How does a binder hold a surface that is greasy and charged at once? The target is Pcc1, from Thermoprotei, and the site lies mostly on its strands. I8, I49 and V51 offer oily patches, while K4, K41 and K47 bring positive charge, E28 and E53 bring negative charge, and Y43 stands in a loop with an aromatic ring and a backbone open to hydrogen bonds. A good partner has to cover the oil without stranding the polar groups.

The binder is a nanobody, numbered here straight along its chain. Its third loop (CDR3) runs F105 over T38, I39, N40 and V51, while several residues from all three loops gather around Y43. Everything below, structures and changes in binding alike, is what a computer model predicts; none of it has been measured.

Target sequence: MVYKVVIIVGGVSNDLLNTLYSALKPEEFIKAKGINVTINKSYDETKLIIVLEAPTISSIRAVLNSTLRLSKLVIDSIENI

Starting binder sequence: QVQLVESGGGLVQAGGTLKLSCAASGSIFSILEMAWYRQAPGKQRELVASIIINGDTTYADSVKGRFTISKDNAENTLYLRMNSLKPEDTAVYYCKALVPYPSQFYDYWGQGTQVTVSS

Folding the sequences together gives this model.
């Protein structure tokens, strides 16, 4: 069984989008069984498209929470500075 | 693998209408975004319109209000309805699709369909 989550991030500045992309891109190198993170920009480069895959409900929830937590950290650091 | 085949191009008078189709086959339910691009002779290929898996669309400024992108998920077909065509819309129109694979995204291109708008 493979669980998938697609996250589309939009309505943000180009600078924030690029920073999110750079911060999340290393997550594509997660080396765990059946867990994949894949990240790209939309064709017009206004949105970020993130695909998460995991073999169990527990693992998909964990990788989703990790992804959202990292995204919030990036957003907070830019908007507060 | 995803294969894209465009159709519907042709010669049309200025002010006319065409509807382009792009039939997708293969791993279609994994397609995250589809788009129409065009390339006029001597120019760079440019994005015309796109549609993301959630239904969000975007359009180049030069075609807003005249072109409509849509997708039929049951037929796995992308459409571009082009109204009020102008000579400057003359180009080869290409279909593009974004497909996720483990650890990477891959773009697939169609072969293109010629649109010629006479004045």
């Amino acid at each position: 069984m493979v669980y998938k989550v697609v996250i589309i991030v939009g309505g943000v500045s180009n600078d924030l989008l690029n920073t999110l992309y750079s911060a999340l891109k290393p997550e594509e190198f997660i080396k765990a069984k059946g867990i994949n993170v894949t990240i790209n920009k939309s064709y017009d480069e206004t949105k970020l498209i993130i695909v998460l895959e995991a073999p169990t409900i527990s693992s998909i929830r964990a990788v989703l929470n990790s992804t959202l937590r990292l995204s919030k950290l990036v957003i907070d650091s830019i908007e507060n500075i | 693998q995803v294969q894209l085949v465009e159709s519907g191009g042709g010669l049309v008078q200025a002010g006319g209408t065409l509807k382009l189709s792009c039939a997708a086959s293969g791993s279609i339910f994994s397609i995250l975004e589809m788009a129409w691009y065009r390339q006029a002779p001597g120019k760079q290929r440019e994005l015309v319109a796109s549609i993301i898996i959630n239904g969000d669309t975007t359009y180049a400024d030069s075609v807003k209000g005249r072109f409509t992108i849509s997708k039929d998920n049951a037929e796995n077909t992308l459409y571009l309805r082009m109204n009020s065509l102008k000579p400057e819309d003359t180009a080869v129109y290409y279909c593009k699709a974004l497909v996720p694979y483990p650890s990477q995204f891959y773009d697939y291109w169609g072969q293109g369909t010629q649109v010629t708008v006479s004045s």

The starting binder is the first incumbent. Each design changes the incumbent of the moment and replaces it only if it is predicted to bind better.

## L98Y/D107Y

Both mutations put a tyrosine in CDR3. L98 rests against the target's Y43 and bonds to it through its own backbone; D107 makes a hydrogen bond to the same Y43. Can two large aromatic rings take over here?

The design is predicted to bind far worse, and the incumbent stays. The model finds no dependable docked arrangement, so there are no new contacts to read. One likely reason is that two bulky rings crowd Y43 while D107's charged, hydrogen-bonding group is gone, though the pair cannot be separated.

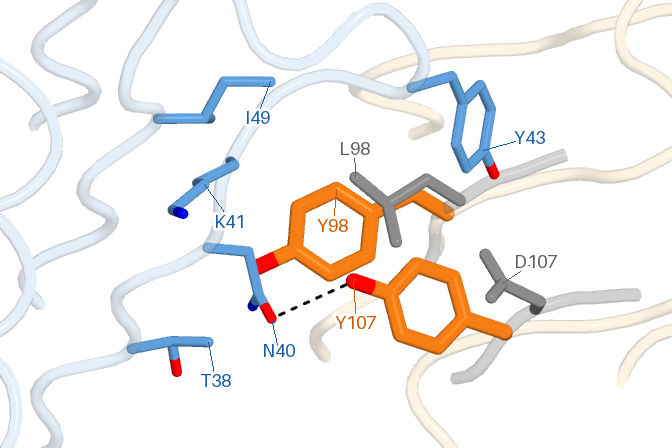
L98Y/D107Y near target residues T38, N40, K41, Y43 and I49, with old side chains in gray, new ones in orange and the target's residues in blue. Each close-up shows one of several predicted models, with close polar atoms joined by dashes; the description keeps to bonds found in a majority of the models.

## I52F

I52, in CDR2, lies against the target's I8 and K47. Phenylalanine is also greasy, but larger and flat. Does more oily surface help?

It comes out far behind in the prediction, and the incumbent is kept. The model cannot place this binder with any confidence. Since the greasy character is retained, the likelier problem is size: the space beside I8 and K47 seems to suit a compact side chain.

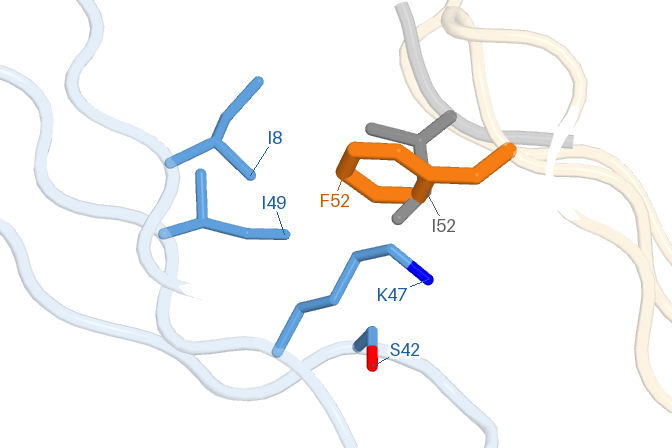
I52F near target residues I8, S42, K47 and I49.

## E33S

E33, in CDR1, touches the target's S42 and Y43, and its side chain hydrogen-bonds to the backbone of Y43. Serine is polar too, but short and uncharged. Is that enough?

The prediction is far worse binding, so the incumbent remains. No trustworthy placement emerges. Serine probably falls short of the bond that the longer glutamate makes.

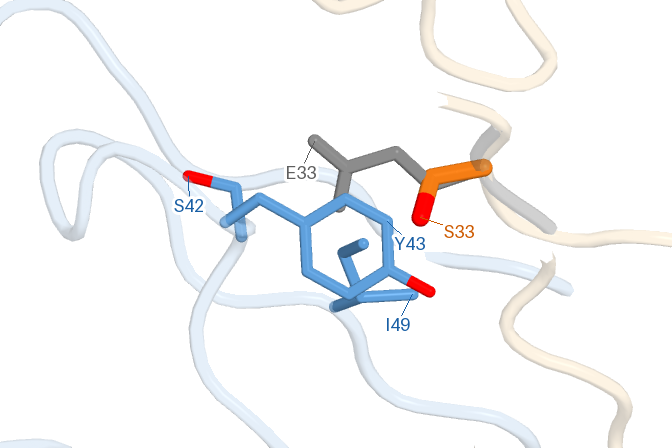
E33S, laid onto the earlier design's pose, near target residues S42, Y43 and I49.

## L32Y/Y101T

L32, in CDR1, covers the target's I49 and V51. Y101, in CDR3, only grazes T38. What happens when the first becomes tyrosine and the second shrinks to threonine?

Nothing much: the design is predicted to bind about as well as the incumbent, which therefore stays. Y32 keeps I49 and V51 and adds a hydrogen bond to K4, while T101 has no lasting contact. Elsewhere L98 gains N40 and I52 loses I8. The gains and losses may simply cancel.

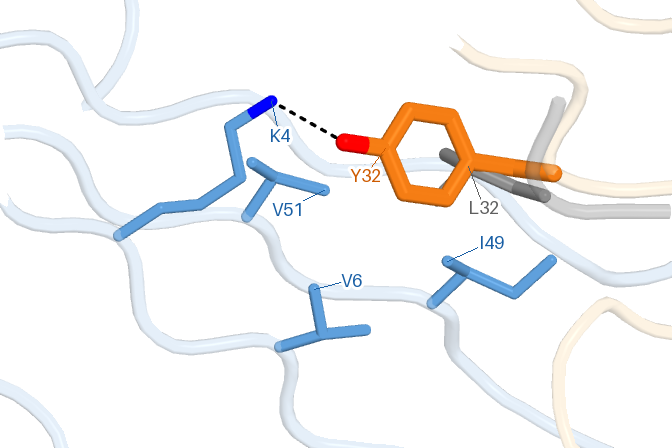
L32Y near target residues K4, V6, I49 and V51.

## L98E

L98 is still the incumbent's leucine, resting on the target's Y43 and bonded to it through its backbone. With K41 nearby, would a negative charge be welcome?

This design is predicted to bind far worse, leaving the incumbent in place. The model gives no reliable docking. Charge attraction alone would have suggested otherwise; perhaps glutamate gives up leucine's greasy contact without a sufficient return.

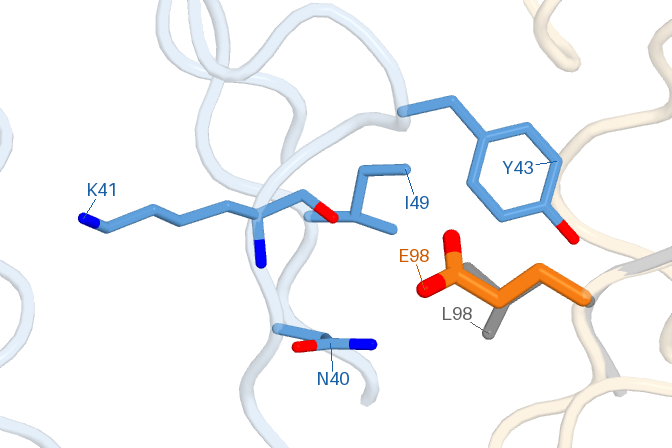
L98E, laid onto the earlier design's pose, near target residues N40, K41, Y43 and I49.

## M34Q/S103R

M34, in CDR1, just brushes the target's Y43. S103, in CDR3, lightly meets E28, N36 and T38. Glutamine replaces the first and a long, positive arginine the second. Does the added reach pay?

The design comes out ahead in the prediction and becomes the incumbent. R103 now lies firmly against N36, while Q34 still only brushes Y43. E33 also gains I49, though A97 loses its backbone hydrogen bond to Y43. Arginine's greater length is a plausible source of the gain, but the two mutations were not tested apart.

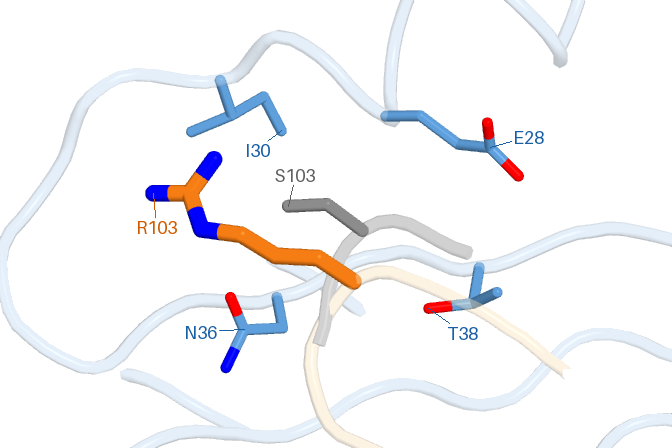
S103R near target residues E28, I30, N36 and T38.

## K96M/F105L

K96, in CDR3, rests on the target's Y43, and F105 spreads over T38, I39, N40 and V51. Methionine and leucine are both greasy. Can they stand in for a charge and a ring?

The pair is predicted to bind worse, and the incumbent stays. M96 still meets Y43, but L105 keeps only N40, and the whole binder shifts. L32 trades V51 for N40, Y37 reaches Y43 and I53 reaches V6, while E33 loses its contacts with S42 and Y43. Leucine probably covers less surface than the phenylalanine ring, though K96M may share the blame.

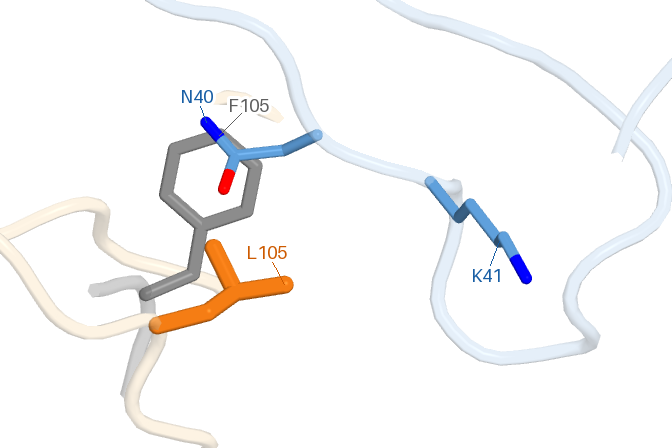
F105L near target residues N40 and K41, with the old binder laid onto the new pose.

## S50I/F105M

S50, in CDR2, scarcely meets the target's Y43, while F105 covers T38, I39, N40 and V51. Isoleucine adds bulk at one position and methionine swaps a ring for a flexible chain at the other. Is greasiness what counts?

Apparently not by itself: the prediction is far worse, and the incumbent holds. The docking is too uncertain to interpret. Methionine lacks the flat ring and isoleucine may crowd Y43, but the pair does not say which matters more.

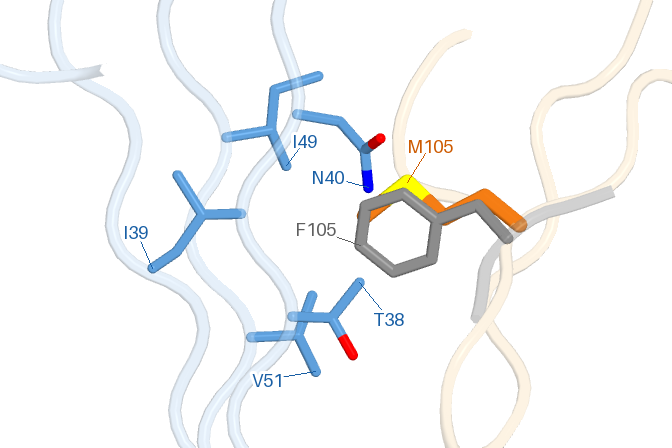
F105M near target residues T38, I39, N40, I49 and V51.

## E33Y/F105Y

E33 touches the target's S42, Y43 and I49 and bonds to the backbone of Y43; F105 lies over T38, I39, N40 and V51. Both become tyrosine, which keeps a ring at 105 and removes the charge at 33. Does the trade work?

It falls far behind in the prediction, and the incumbent is unchanged. The model settles on no clear pose. Losing the glutamate's charge and hydrogen bond is a likely cause, but a polar hydroxyl on the greasy F105 surface could contribute.

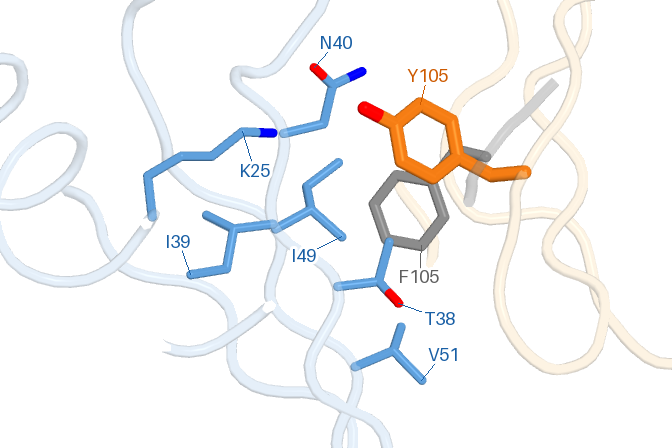
F105Y, laid onto the earlier design's pose, near target residues K25, T38, I39, N40, I49 and V51.

## P100H

P100, in CDR3, has no lasting contact with the target. Histidine brings a ring that is aromatic and can also hydrogen-bond. Can an idle position be put to work?

The design is predicted to bind better and becomes the incumbent. H100 hydrogen-bonds to T38 and rests on T38, V51 and E53. A97 regains its backbone bond to Y43, while L32 lets go of V51. As the only mutation, P100H earns the credit, probably because its ring suits a spot that is part greasy, part polar.

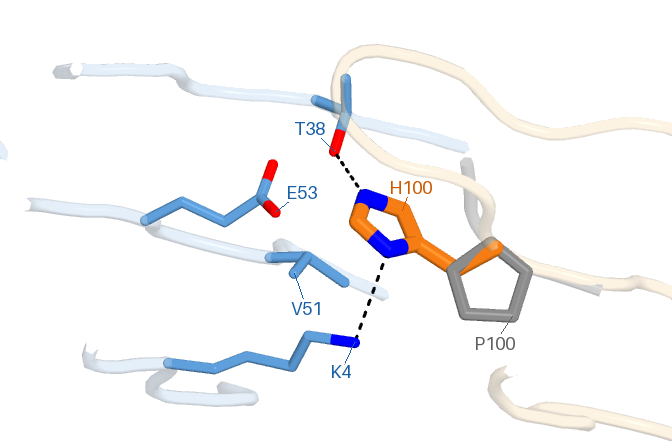
P100H near target residues K4, T38, V51 and E53.

## A35N

A35, in CDR1, is a tiny side chain set against the target's Y43. Asparagine is larger and polar. Is there room for it, and a use?

The model predicts far worse binding, and the incumbent stays. It proposes no docking firm enough to describe. Presumably the added bulk and polarity disturb a snug contact with Y43.

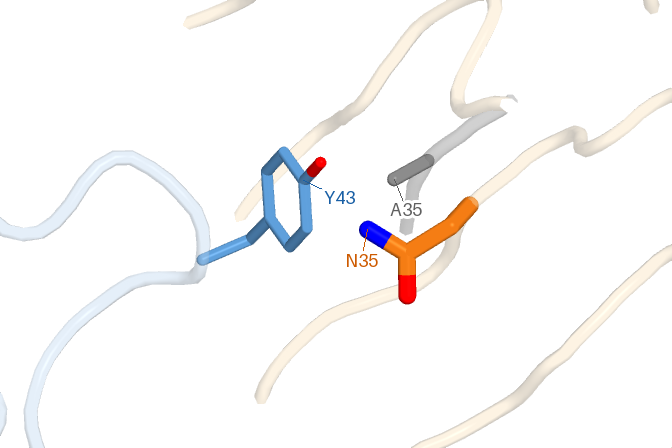
A35N near target residue Y43.

## E33M/K96L

E33 contacts the target's S42, Y43 and I49 and bonds to the backbone of Y43, on which K96 also rests. Methionine and leucine remove both charges. Does a greasier surround suit Y43?

It is predicted to bind far worse, so the incumbent is retained. No confident arrangement survives. The loss of E33's hydrogen bond is the likeliest reason, with K96L's share unknown.

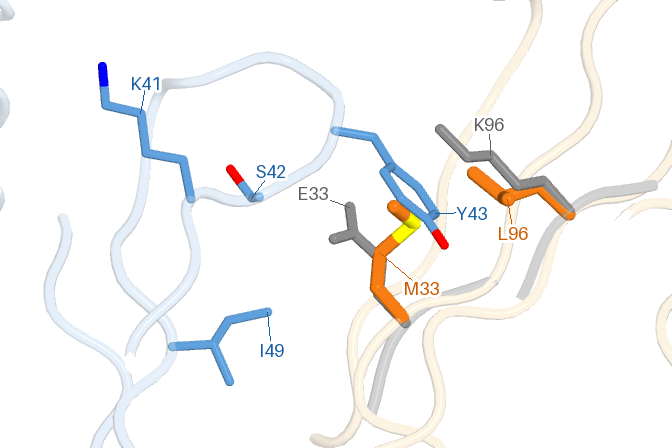
E33M/K96L, laid onto the earlier design's pose, near target residues K41, S42, Y43 and I49.

## D56Y

D56, in CDR2, sits against the target's K47, a negative group beside a positive one. Tyrosine offers a broad ring instead. Which does the lysine prefer?

The aspartate, on this evidence: the mutation comes out behind in the prediction and the incumbent stays. Y56 still touches K47, so contact is not what is lost. The missing opposite charge is the probable reason.

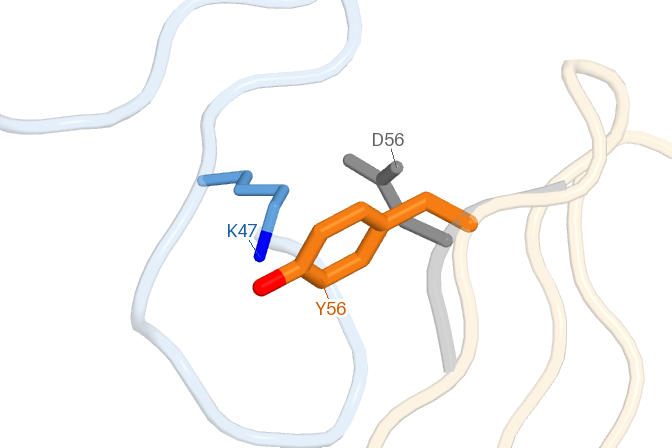
D56Y near target residue K47.

## I53K/D56R

I53, in CDR2, makes no lasting contact with the target, while D56 rests on K47. Both now become positive. How does a surface carrying K47 respond?

Binding is predicted to be far worse, and the incumbent remains. The model no longer commits to a placement. Positive charges brought close to a lysine would be expected to repel it, though the two mutations cannot be told apart.

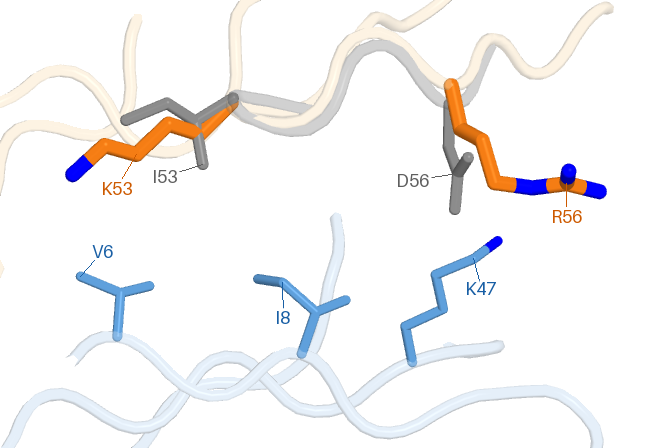
I53K/D56R, laid onto the earlier design's pose, near target residues V6, I8 and K47.

## N54R/F105L

N54, in CDR2, only skims the target's I8, and F105 covers T38, I39, N40 and V51. Arginine lengthens the first; leucine trims the second. Does one make up for the other?

The design is predicted to bind worse, and the incumbent keeps its place. R54 finds no steady partner, and L105 holds T38 and N40 but loses I39 and V51. I52 gains I49, yet H100 loses its hydrogen bond to T38. The smaller leucine probably leaves greasy surface uncovered, though N54R may also cost something.

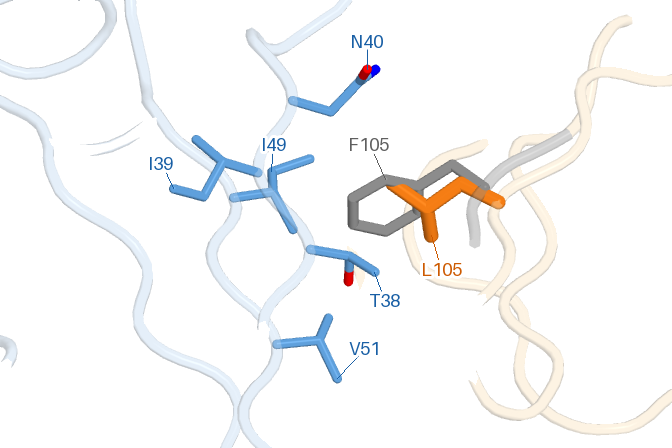
F105L near target residues T38, I39, N40, I49 and V51.

## E33S/H100Y

E33 touches the target's S42, Y43 and I49 and bonds to the backbone of Y43. H100 bonds to T38 and rests on T38, V51 and E53. Serine shortens one; tyrosine keeps a ring at the other. What is the balance?

The prediction is far worse, and the incumbent stays. Y100 looks well occupied, resting on T38, V51 and E53 with a hydrogen bond to E53. S33 keeps only Y43, without the backbone bond. That loss is the likely cause, since E33S also fared far worse alone.

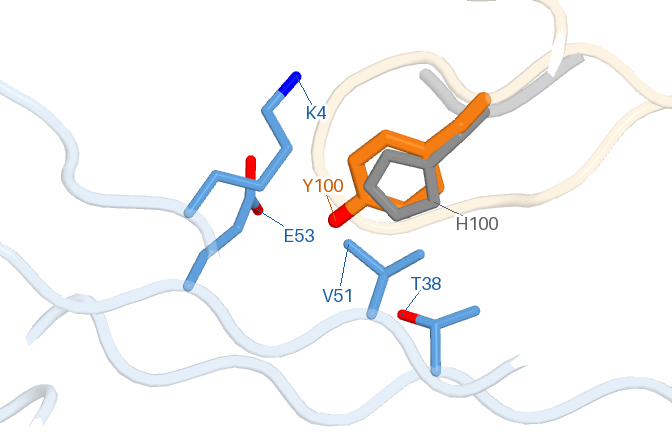
H100Y near target residues K4, T38, V51 and E53.

## F29S/L98R

F29, in CDR1, has no steady contact with the target. L98 rests on Y43 and bonds to it through its backbone. Serine replaces the first, and a long, positive arginine the second, close to K41. Does the charge spoil the spot?

It does not seem to: the design is predicted to bind better and becomes the incumbent. R98 keeps both links to Y43 and adds a side-chain hydrogen bond to the backbone of K41. R103's backbone now bonds to T38, and D107 also rests on Y43; L32 loses I49 and A97 its backbone bond. Arginine's reach and bonding ability probably help, but F29S came with it, and S29 touches nothing steadily.

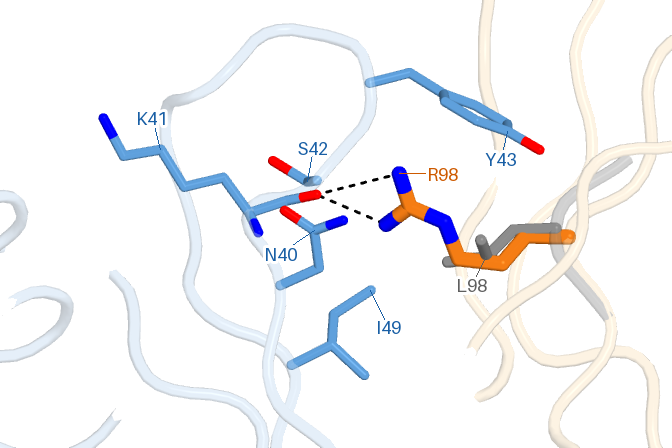
L98R near target residues N40, K41, S42, Y43 and I49.

## I52V/R98D

I52 rests on the target's I8. R98 rests on Y43, bonds to it through its backbone, and bonds to the backbone of K41 through its side chain. Valine is slightly smaller; aspartate is short and negative. What survives?

Less than is needed: the design comes out behind in the prediction, and the incumbent stays. D98 keeps Y43 and bonds to N40 but loses K41, and V52 moves from I8 to I49. S30 gains a bond to K4 and L32 gains I49 and V51, while E33 loses I49, R103 its backbone bond to T38, and D107 its resting contact with Y43. Aspartate is probably too short to replace arginine, though I52V may weigh in too.

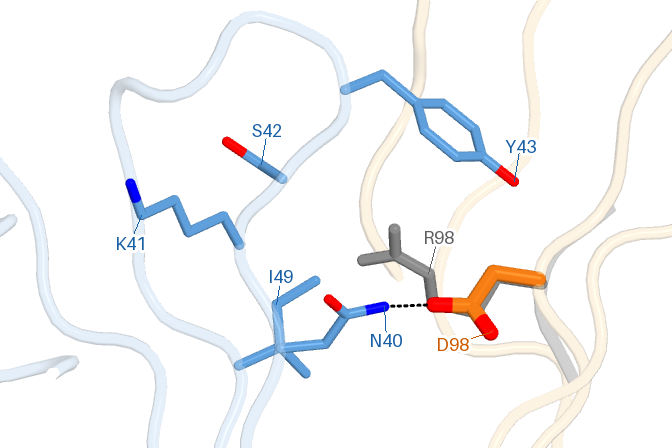
R98D near target residues N40, K41, S42, Y43 and I49.

## D107P

D107, in CDR3, hydrogen-bonds to the target's Y43 and rests against it. Proline is rigid and its side chain cannot hydrogen-bond. Does the loop need this aspartate?

It appears so: the single mutation is predicted to bind far worse, and the incumbent stands. P107 makes no lasting contact. S30 gains a bond to K4 and L32 gains I49 and V51, but I52 loses I8, R103 its backbone bond to T38, and F105 its hold on V51. Losing the hydrogen bond to Y43 is the simplest explanation.

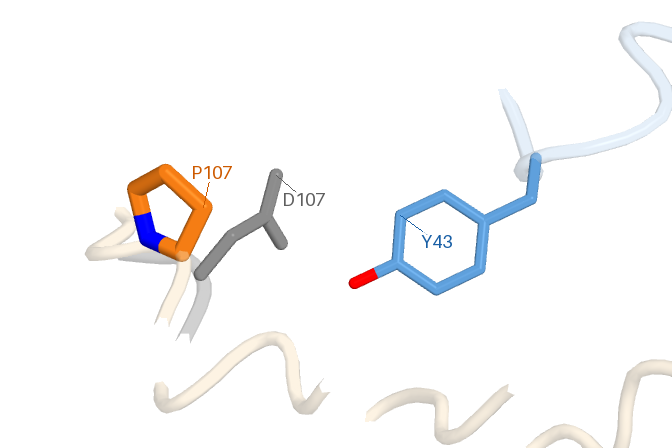
D107P near target residue Y43.

## What this site wants

The best design overall is the incumbent that carries M34Q/S103R, P100H and F29S/L98R. It is predicted to bind far better than the starting binder.

Final binder sequence: QVQLVESGGGLVQAGGTLKLSCAASGSISSILEQAWYRQAPGKQRELVASIIINGDTTYADSVKGRFTISKDNAENTLYLRMNSLKPEDTAVYYCKARVHYPRQFYDYWGQGTQVTVSS

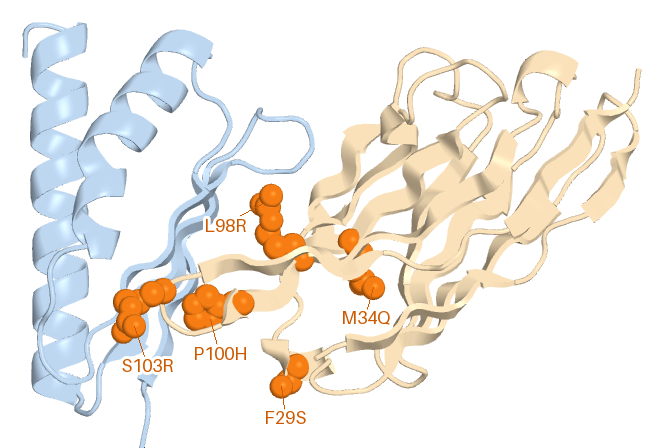
The whole final complex, with the target in pale blue, the binder in pale orange, and the side chains that differ from the start as orange spheres.

The predictions favor a binder built around the target's Y43. Position 33 wants glutamate, whose side chain bonds to Y43's backbone: serine alone is far worse, and every pair that replaces it fares as badly. Position 107 wants aspartate, and proline there is costly. Position 35 wants something as small as alanine. Position 98 seems to favor a long arginine that also reaches K41's backbone, while acidic residues do poorly there; because arginine arrived with F29S, its own share is unproven.

Over the strands, position 105 appears to want phenylalanine. Leucine, methionine and tyrosine all sit in losing designs, though always beside a second mutation. Position 100 gains from histidine, which meets T38, V51 and E53. Position 103 probably benefits from arginine against N36, with the same doubt about its partner, M34Q.

At the CDR2 edge, position 52 suits a compact greasy residue such as isoleucine and not phenylalanine, and position 56 favors a negative charge facing K47. What to avoid, then, is bulk beside Y43 or I8, extra positive charge near K47, and any exchange that gives up the hydrogen bonds to Y43 for more greasy surface.